User: What is the target?

Reply: A bacterial HEPN domain-containing protein, possibly just one domain of it.

User: And the site?

Reply: A mostly helical surface, where hydrophobic side chains lie among charged ones, bordered by loops.

User: Here is the target sequence: MRRETQQLLDKAQRAVVAAETLLDHGDADFAAGRAYYAMFYVAEALLHEKDLRSRKHSGVIALFGETFAKTGAMDAKFHRWLLDAFDKRILADYGVEAVLTREDSAQMIAQAREFLDTVRRLLERKA

And the starting 78-residue minibinder: MTDEEIKERYPEVWGDPRALLELARELRAEISAIERPTEADKRHARRAKARLLFLLDEGEEDGGIDPELAAAIREAIR

Modelled complex:
């Protein structure tokens, strides 16, 4: 596992912890934002192992879908979770949806943790 | 076009303002065809517009969109 890949996975871990802390304090929207970034960093970590990158969030999500989900290298649910989290962030940022519920945020945190744990196991096994 | 179908189009419009314009026009035509929209139809329209605005803003942040094309996209979102 490359150093930058490990740094991204460490950022993802810190984002999950921050999300849990924010949710415990009743900050569901900020918690959801951290959960999204956790999944985003995991996707970036996988792309970095393939020498792929994008400056744009939509680009990272598209490349992850093409490289890992469509090929069957990763369970397609992870791409769907990342897309849904990204989409929820858009809708919240543009004021289209009300504040995310605690339940929505808790689900996003659980998804982020599973995605992170799955990728860690995958990359550590290959090491 | 469902929310899921719109999300699946994100890779297509990634870095392609003309593809974004086509998506925006397709969605506007679909939304406009509803003569007596339900609350669900109105919510879908608001969600679709927010998604299109985000993608436009992301593209403009990089300074890569022709101003006339950006204006056309904004008009299609309206």

How do they meet?

Reply: Through the binder's first and third helices. All structures and binding effects here are computed, not measured. Each step modifies the incumbent, the best design so far. Substituted residues are always the binder's, and the partners they touch are the target's.

User: The first step pairs Arg47Ala with Phe54Ile, both in helix 3. Arg47 lies against Leu91 and Val96 and salt-bridges Glu97; Phe54 rests on Phe86, Ile90 and Tyr94. What does this do to affinity?

Reply: Reduces it, by prediction, and no reliable pose emerges. Losing arginine's charge and reach may matter, but the substitutions' effects cannot be separated.

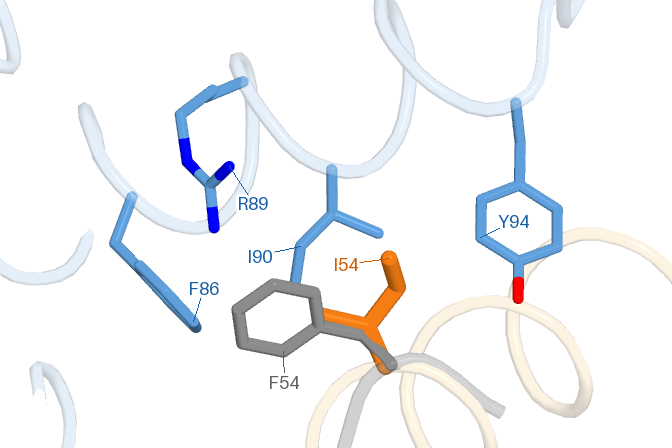
Phe54Ile near target Phe86, Ile90 and Tyr94, with the old side chain gray, the new one orange and target residues blue. Dashes in these pictures mark polar contacts in a single prediction; some don't hold up in repeat predictions, and the text doesn't count them.

User: Trp14, in helix 1, covers the target's Ser58 and Gly59. Is Trp14His a tighter or looser binder?

Reply: Neither; predicted affinity roughly matches the incumbent's, which stays. Histidine keeps that packing and hydrogen-bonds to Ser58, while binder Asp62 gains a salt bridge to target Arg55. Polar contacts may compensate for the smaller ring.

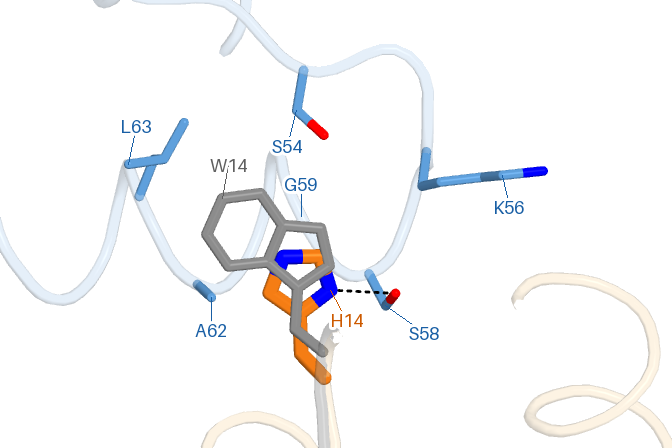
Trp14His beside target Ser58 and Gly59.

User: Arg51, in helix 3, salt-bridges Asp87 and leans on Leu91. How does Arg51Phe change affinity?

Reply: Probably lowers it, and the model finds no dependable pose. Phenylalanine could suit the leucine, but presumably leaves Asp87 short of a charged partner.

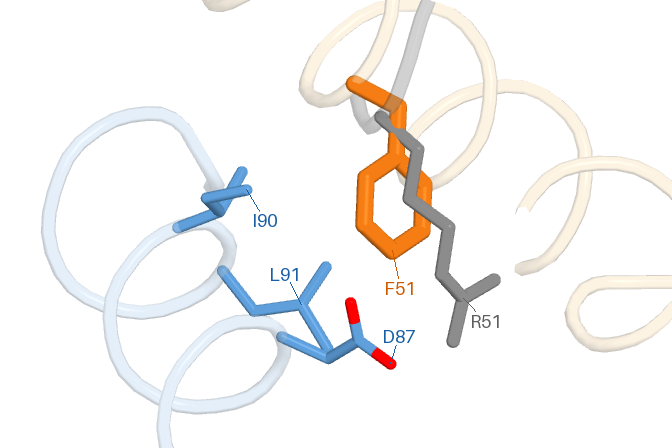
Arg51Phe near target Asp87, Ile90 and Leu91.

User: Leu55, in helix 3, has no consistent target contact. Is binding impaired by Leu55Ile?

Reply: No, it is predicted to be preserved, though the incumbent stays. Isoleucine makes no lasting contact either. Binder Trp14 trades target Gly59 for Ile61 and Phe86, apparently an even exchange.

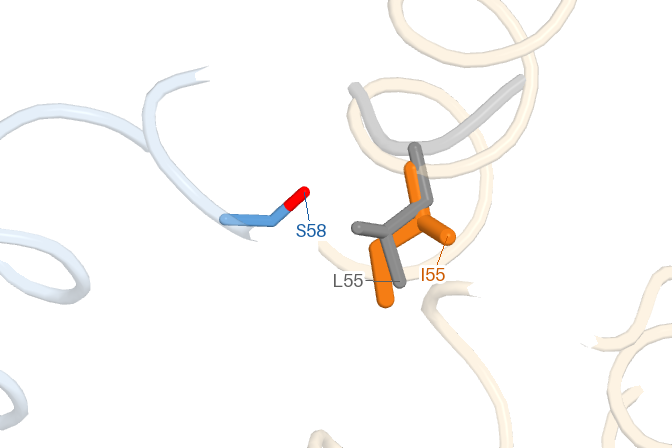
Leu55Ile with target Ser58.

User: Tyr10, in helix 1, packs against Leu83 and hydrogen-bonds to Asp87. Should I expect Tyr10Phe to boost binding?

Reply: No, expect little change; tyrosine stays. The ring still meets Leu83 while the hydrogen bond disappears, suggesting the hydroxyl contributes little.

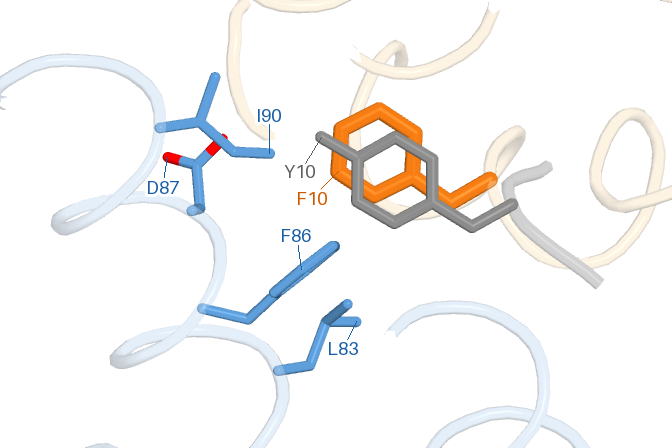
Tyr10Phe near target Leu83 and Asp87.

User: Back to Phe54, on the target's Phe86, Ile90 and Tyr94. Would swapping the incumbent for Phe54Gln improve our hit?

Reply: No, a predicted setback, with no trustworthy pose. A polar amide is probably poorly satisfied against this hydrophobic patch.

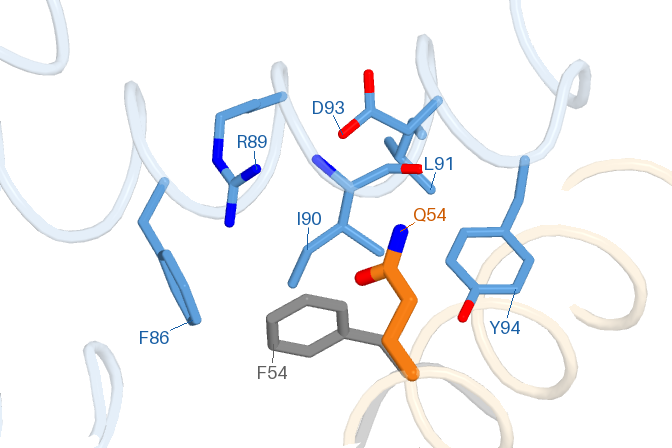
Phe54Gln, overlaid on the incumbent's pose, near target Phe86, Ile90 and Tyr94.

User: Trp14 sits over Ser58 and Gly59, while Leu55 has no regular partner. What do Trp14Tyr and Leu55Val together do to affinity?

Reply: Reduce it in the prediction, and the pose is uncertain. Histidine and isoleucine were separately tolerated at these positions, so the cause is unclear. Valine's weak helix preference might contribute.

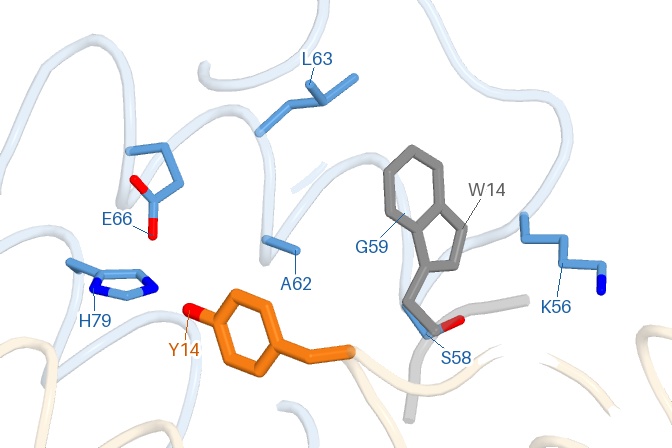
Trp14Tyr near target Lys56, Ser58, Gly59 and Ala62.

User: Tyr10 touches Leu83 and Asp87, and Arg43, in helix 3, salt-bridges Glu97. Is the Tyr10Ser, Arg43Glu variant tighter or looser?

Reply: Looser, as modelled, without a convincing pose. Serine removes the ring that phenylalanine preserved, and glutamate puts negative charge near Glu97. Either could be responsible.

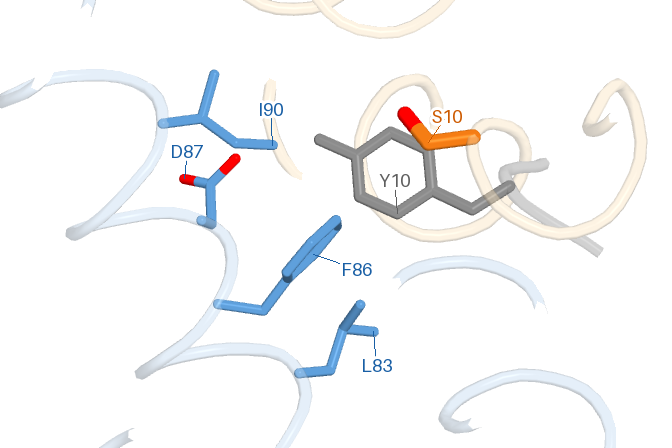
Tyr10Ser near target Leu83, Phe86 and Asp87.

User: Arg43 and Arg47 both pair with Glu97, and Arg47 also touches Leu91 and Val96. How does Arg43Asp with Arg47Tyr change affinity?

Reply: Probably lowers it; the binder cannot be placed with confidence. Target Glu97 loses both positive partners and may face an acid instead, a plausible penalty.

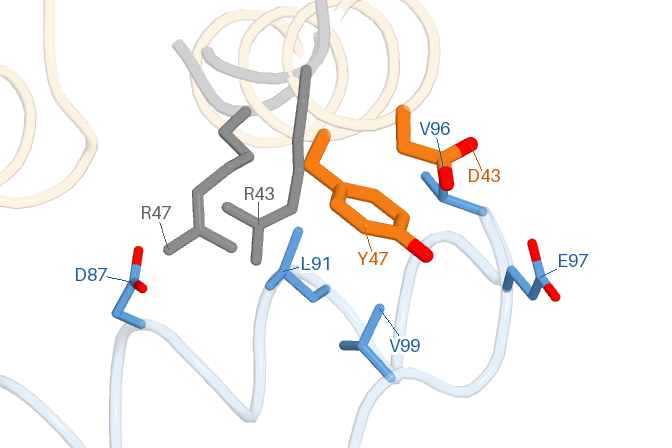
Arg43Asp and Arg47Tyr near target Leu91, Val96 and Glu97.

User: Gly15, in the loop after helix 1, makes no stable target contact. Is binding impaired by Gly15Asn?

Reply: Not at all; predicted binding is greatly enhanced, and this becomes the incumbent. Asn15 hydrogen-bonds to target Lys56, as does the backbone of binder Trp14. Binder Glu4 also gains a salt bridge to Arg80, and Lys7 packs against Leu83. Replacing a flexible glycine may steady the loop and seat helix 1 better.

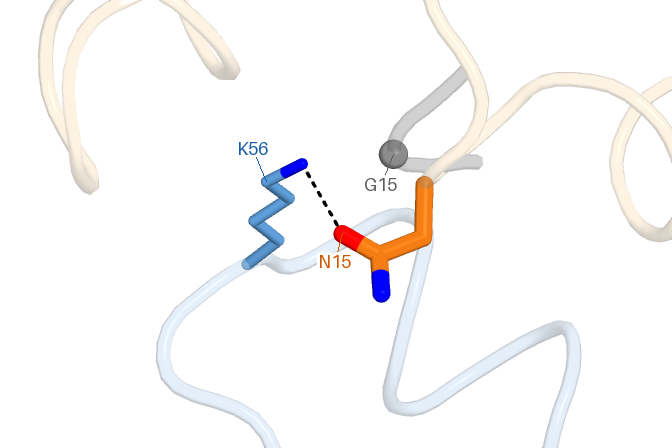
Gly15Asn beside target Lys56.

User: Pro11, in helix 1, now grazes Ala62 and Glu66, while Phe54 covers Phe86, Ile90 and Tyr94. Should I expect Pro11Ala with Phe54Ala to boost binding?

Reply: Yes, a large boost is likely, and both join Asn15 in the incumbent. Ala11 just brushes Ala62, Ala54 retains Ile90 and Tyr94, and binder Glu58 adds packing against target His57. The Asn15–Lys56 hydrogen bond and Arg43–Glu97 salt bridge disappear, so neither seems essential. Removing proline may regularize helix 1, or a small nonpolar residue at 54 may let helix 3 settle closer; neither substitution can take sole credit.

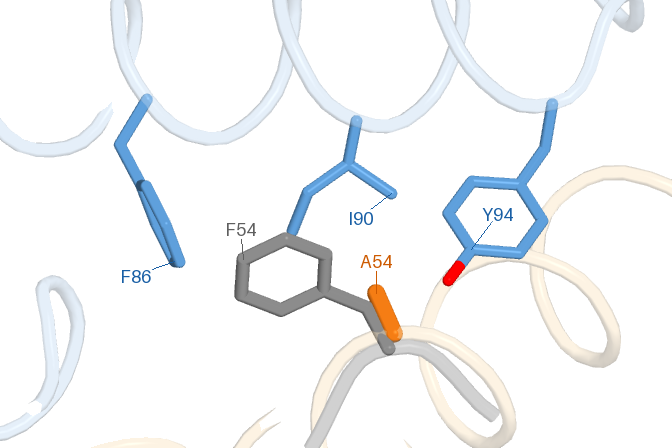
Phe54Ala near target Phe86, Ile90 and Tyr94.

User: Ala72, in helix 4, has no persistent target contact. Would switching to Ala72Arg improve our hit?

Reply: No, the prediction is a lateral change, so alanine stays. Arginine finds no partner either, as expected this far from the interface.

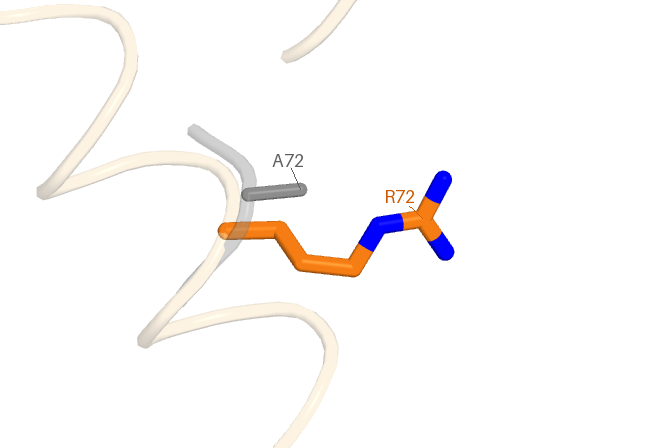
Ala72Arg, with no target residue near enough to draw.

User: Arg51 lies against Asp87 and Leu91, forming a salt bridge with the aspartate. What does Arg51Lys do to affinity?

Reply: Reduces it sharply, by prediction. Yet lysine keeps those contacts, and binder Arg43 regains Glu97, so the contacts don't explain the drop. Since phenylalanine also lost ground, the site may need arginine's flat guanidinium group and its hydrogen-bonding geometry.

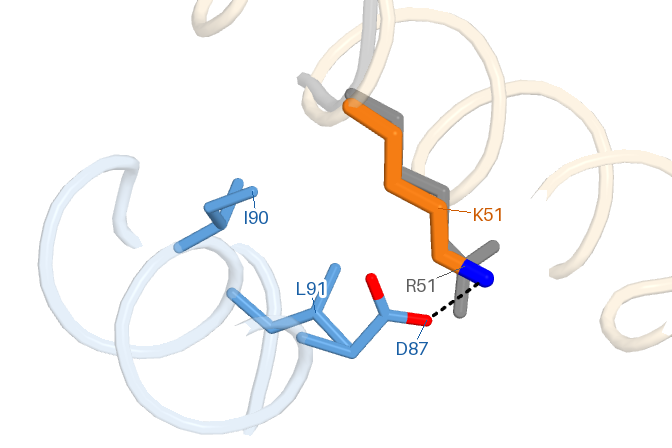
Arg51Lys near target Asp87, Ile90 and Leu91.

User: Lys7, in helix 1, packs against Leu83 and Asp87 and salt-bridges Asp84. Leu53, in helix 3, touches Tyr94. Is the Lys7Arg, Leu53Ile variant tighter or looser?

Reply: Looser, in the model, so both are dropped. Arg7 keeps lysine's contacts and adds a salt bridge to Asp87, and Ile53 still meets Tyr94. Elsewhere, binder Arg43 reaches Glu97 and Ala50 reaches Val96. These gains leave the decline unexplained, although beta-branched isoleucine may suit the helix less well.

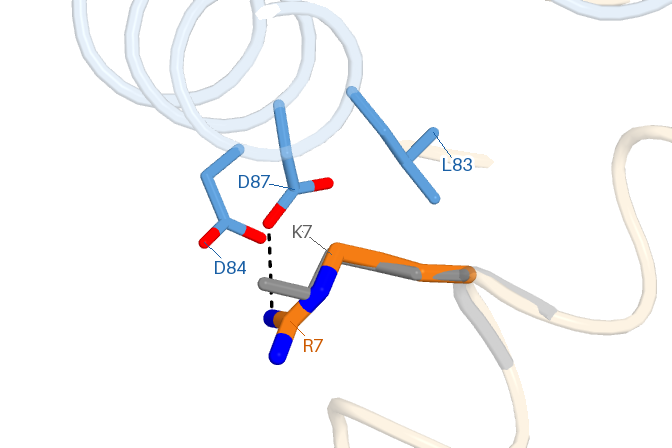
Lys7Arg near target Leu83, Asp84 and Asp87.

User: In helix 3, Arg46 skims Val96 and Ala50 sits against Tyr94. How does Arg46Lys with Ala50Leu change affinity?

Reply: Probably lowers it a great deal. Lys46 remains marginal at Val96, while Leu50 touches both Tyr94 and Val96. The extra bulk at 50 may prop the helix away from the target, though the lysine could share the blame.

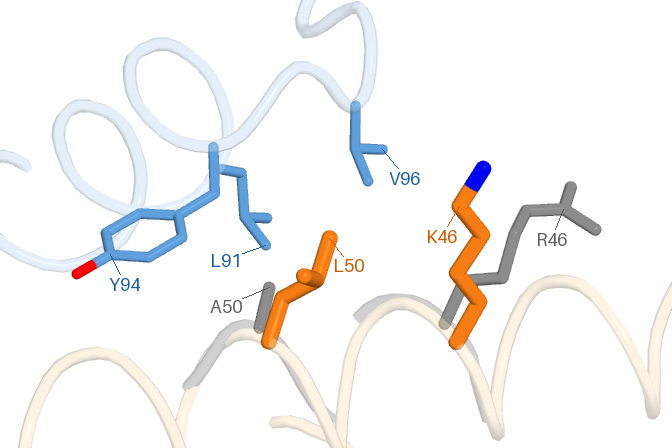
Arg46Lys and Ala50Leu near target Leu91, Tyr94 and Val96.

User: Trp14 now packs against Lys56, Ser58, Gly59 and Ala62, with its backbone hydrogen-bonded to Lys56. Asn15 only brushes that lysine. Is binding impaired by Trp14Gln with Asn15Glu?

Reply: Yes, it is predicted to be impaired. Gln14 keeps most contacts but trades packing on Lys56 for another hydrogen bond to it. Glu15 finds no steady partner, despite the nearby positive charge. Losing the ring, or asparagine's influence on the loop, could account for this.

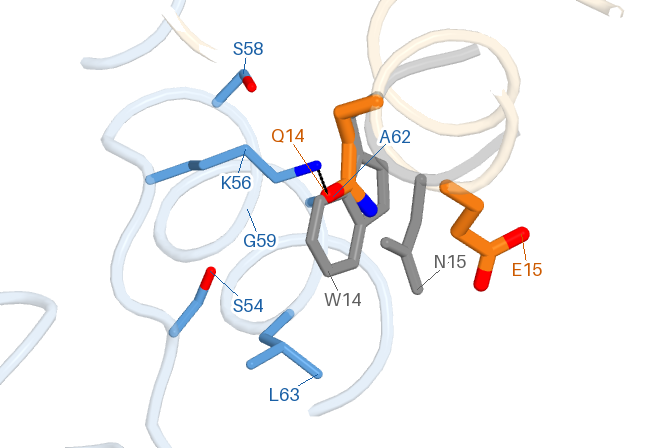
Trp14Gln and Asn15Glu near target Lys56, Ser58, Gly59 and Ala62.

User: Ala50 and Leu53 both rest on target Tyr94. Should I expect Ala50Ile with Leu53Phe to boost binding?

Reply: No, expect a steep decline. Ile50 touches Ile90 and Leu91 as well as Tyr94, and Phe53 stays on Tyr94. Both variants that enlarge position 50 fare much worse, suggesting limited room, although each carries another substitution.

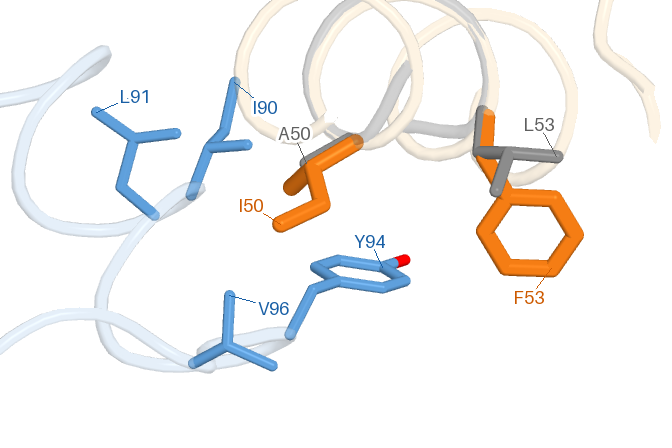
Ala50Ile and Leu53Phe near target Ile90, Leu91, Tyr94 and Val96.

User: Lys7 touches Leu83 and Asp87 and pairs with Asp84; Ala11 lightly contacts Ala62. Would adopting Lys7His with Ala11Val improve our hit?

Reply: No, a large predicted setback. His7 keeps only Leu83, Val11 presses against Ala62 and Glu66, and binder Arg51 loses Leu91. Shorter, mostly neutral histidine is probably a poor match for the aspartates, and valine may crowd helix 1.

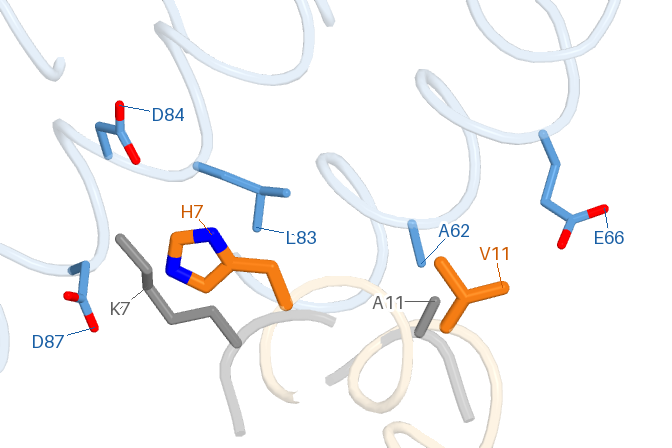
Lys7His and Ala11Val near target Ala62, Glu66, Leu83, Asp84 and Asp87.

User: Ala11 grazes Ala62. Binder Glu58, in helix 3, packs against Lys56 and His57, hydrogen-bonding to the backbone of His57 and Ser58 and to the Ser58 side chain. What do Ala11Met and Glu58Ala do to affinity?

Reply: Reduce it greatly, according to the prediction. Met11 meets Lys70 and His79 instead, while Ala58 merely brushes Lys56. Glutamate's carboxylate appears to cap the start of a target helix, accepting hydrogen bonds from exposed backbone amides. Losing it is a plausible cause, though methionine's bulk may contribute.

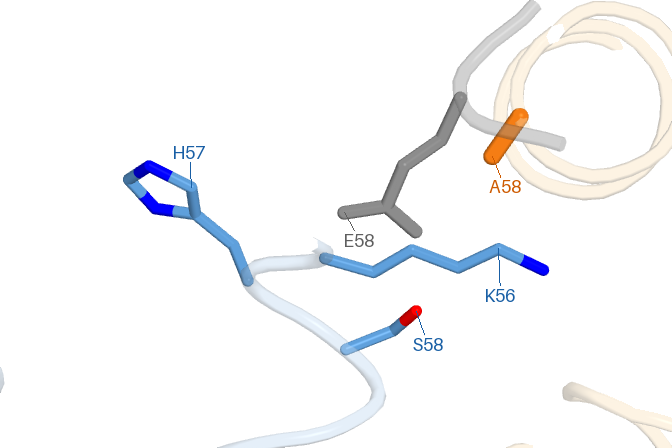
Glu58Ala near target Lys56, His57 and Ser58.

User: Which design comes out best overall?

Reply: The one carrying Pro11Ala, Gly15Asn and Phe54Ala. It is predicted to bind far better than the start, with a confidently modelled interface.

Its sequence is: MTDEEIKERYAEVWNDPRALLELARELRAEISAIERPTEADKRHARRAKARLLALLDEGEEDGGIDPELAAAIREAIR

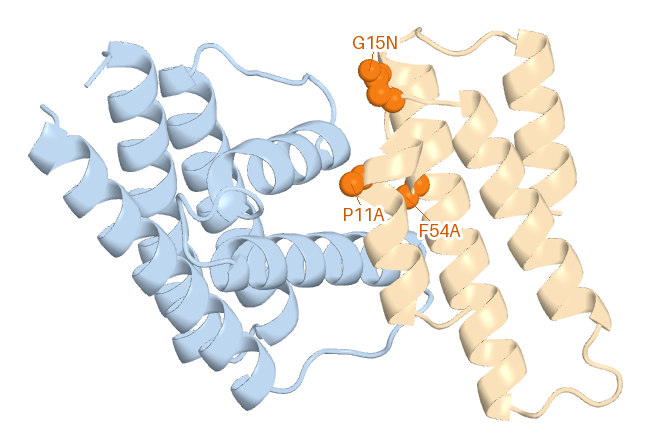
The final complex, with the target pale blue, the binder pale orange and side chains that differ from the start as orange spheres.

User: What does this target want from a binder?

Reply: The predictions favor positive side chains facing its acids: binder Lys7 at Asp84, Arg47 at Glu97 and Arg51 at Asp87. The clearest evidence is at 51, where even lysine falls well short.

Around the target's Ile90 and Tyr94, they favor small nonpolar residues, Ala50 and Ala54, flanked by Leu53 and by Asp57, which hydrogen-bonds to Tyr94 but is never varied. At the target's Lys56 to Gly59, they favor binder Glu58 as a hydrogen-bond acceptor, tryptophan or histidine at 14, and asparagine in the loop at 15. Helix 1 does best with an aromatic ring at 10 against Leu83, and alanine at 11.

They argue against bulk at 11 or 50, glutamine at 54, acids near Glu97 and removing Glu58, though much of that evidence comes from paired substitutions. Added contacts alone are an unreliable guide: several variants gain them while predicted binding falls.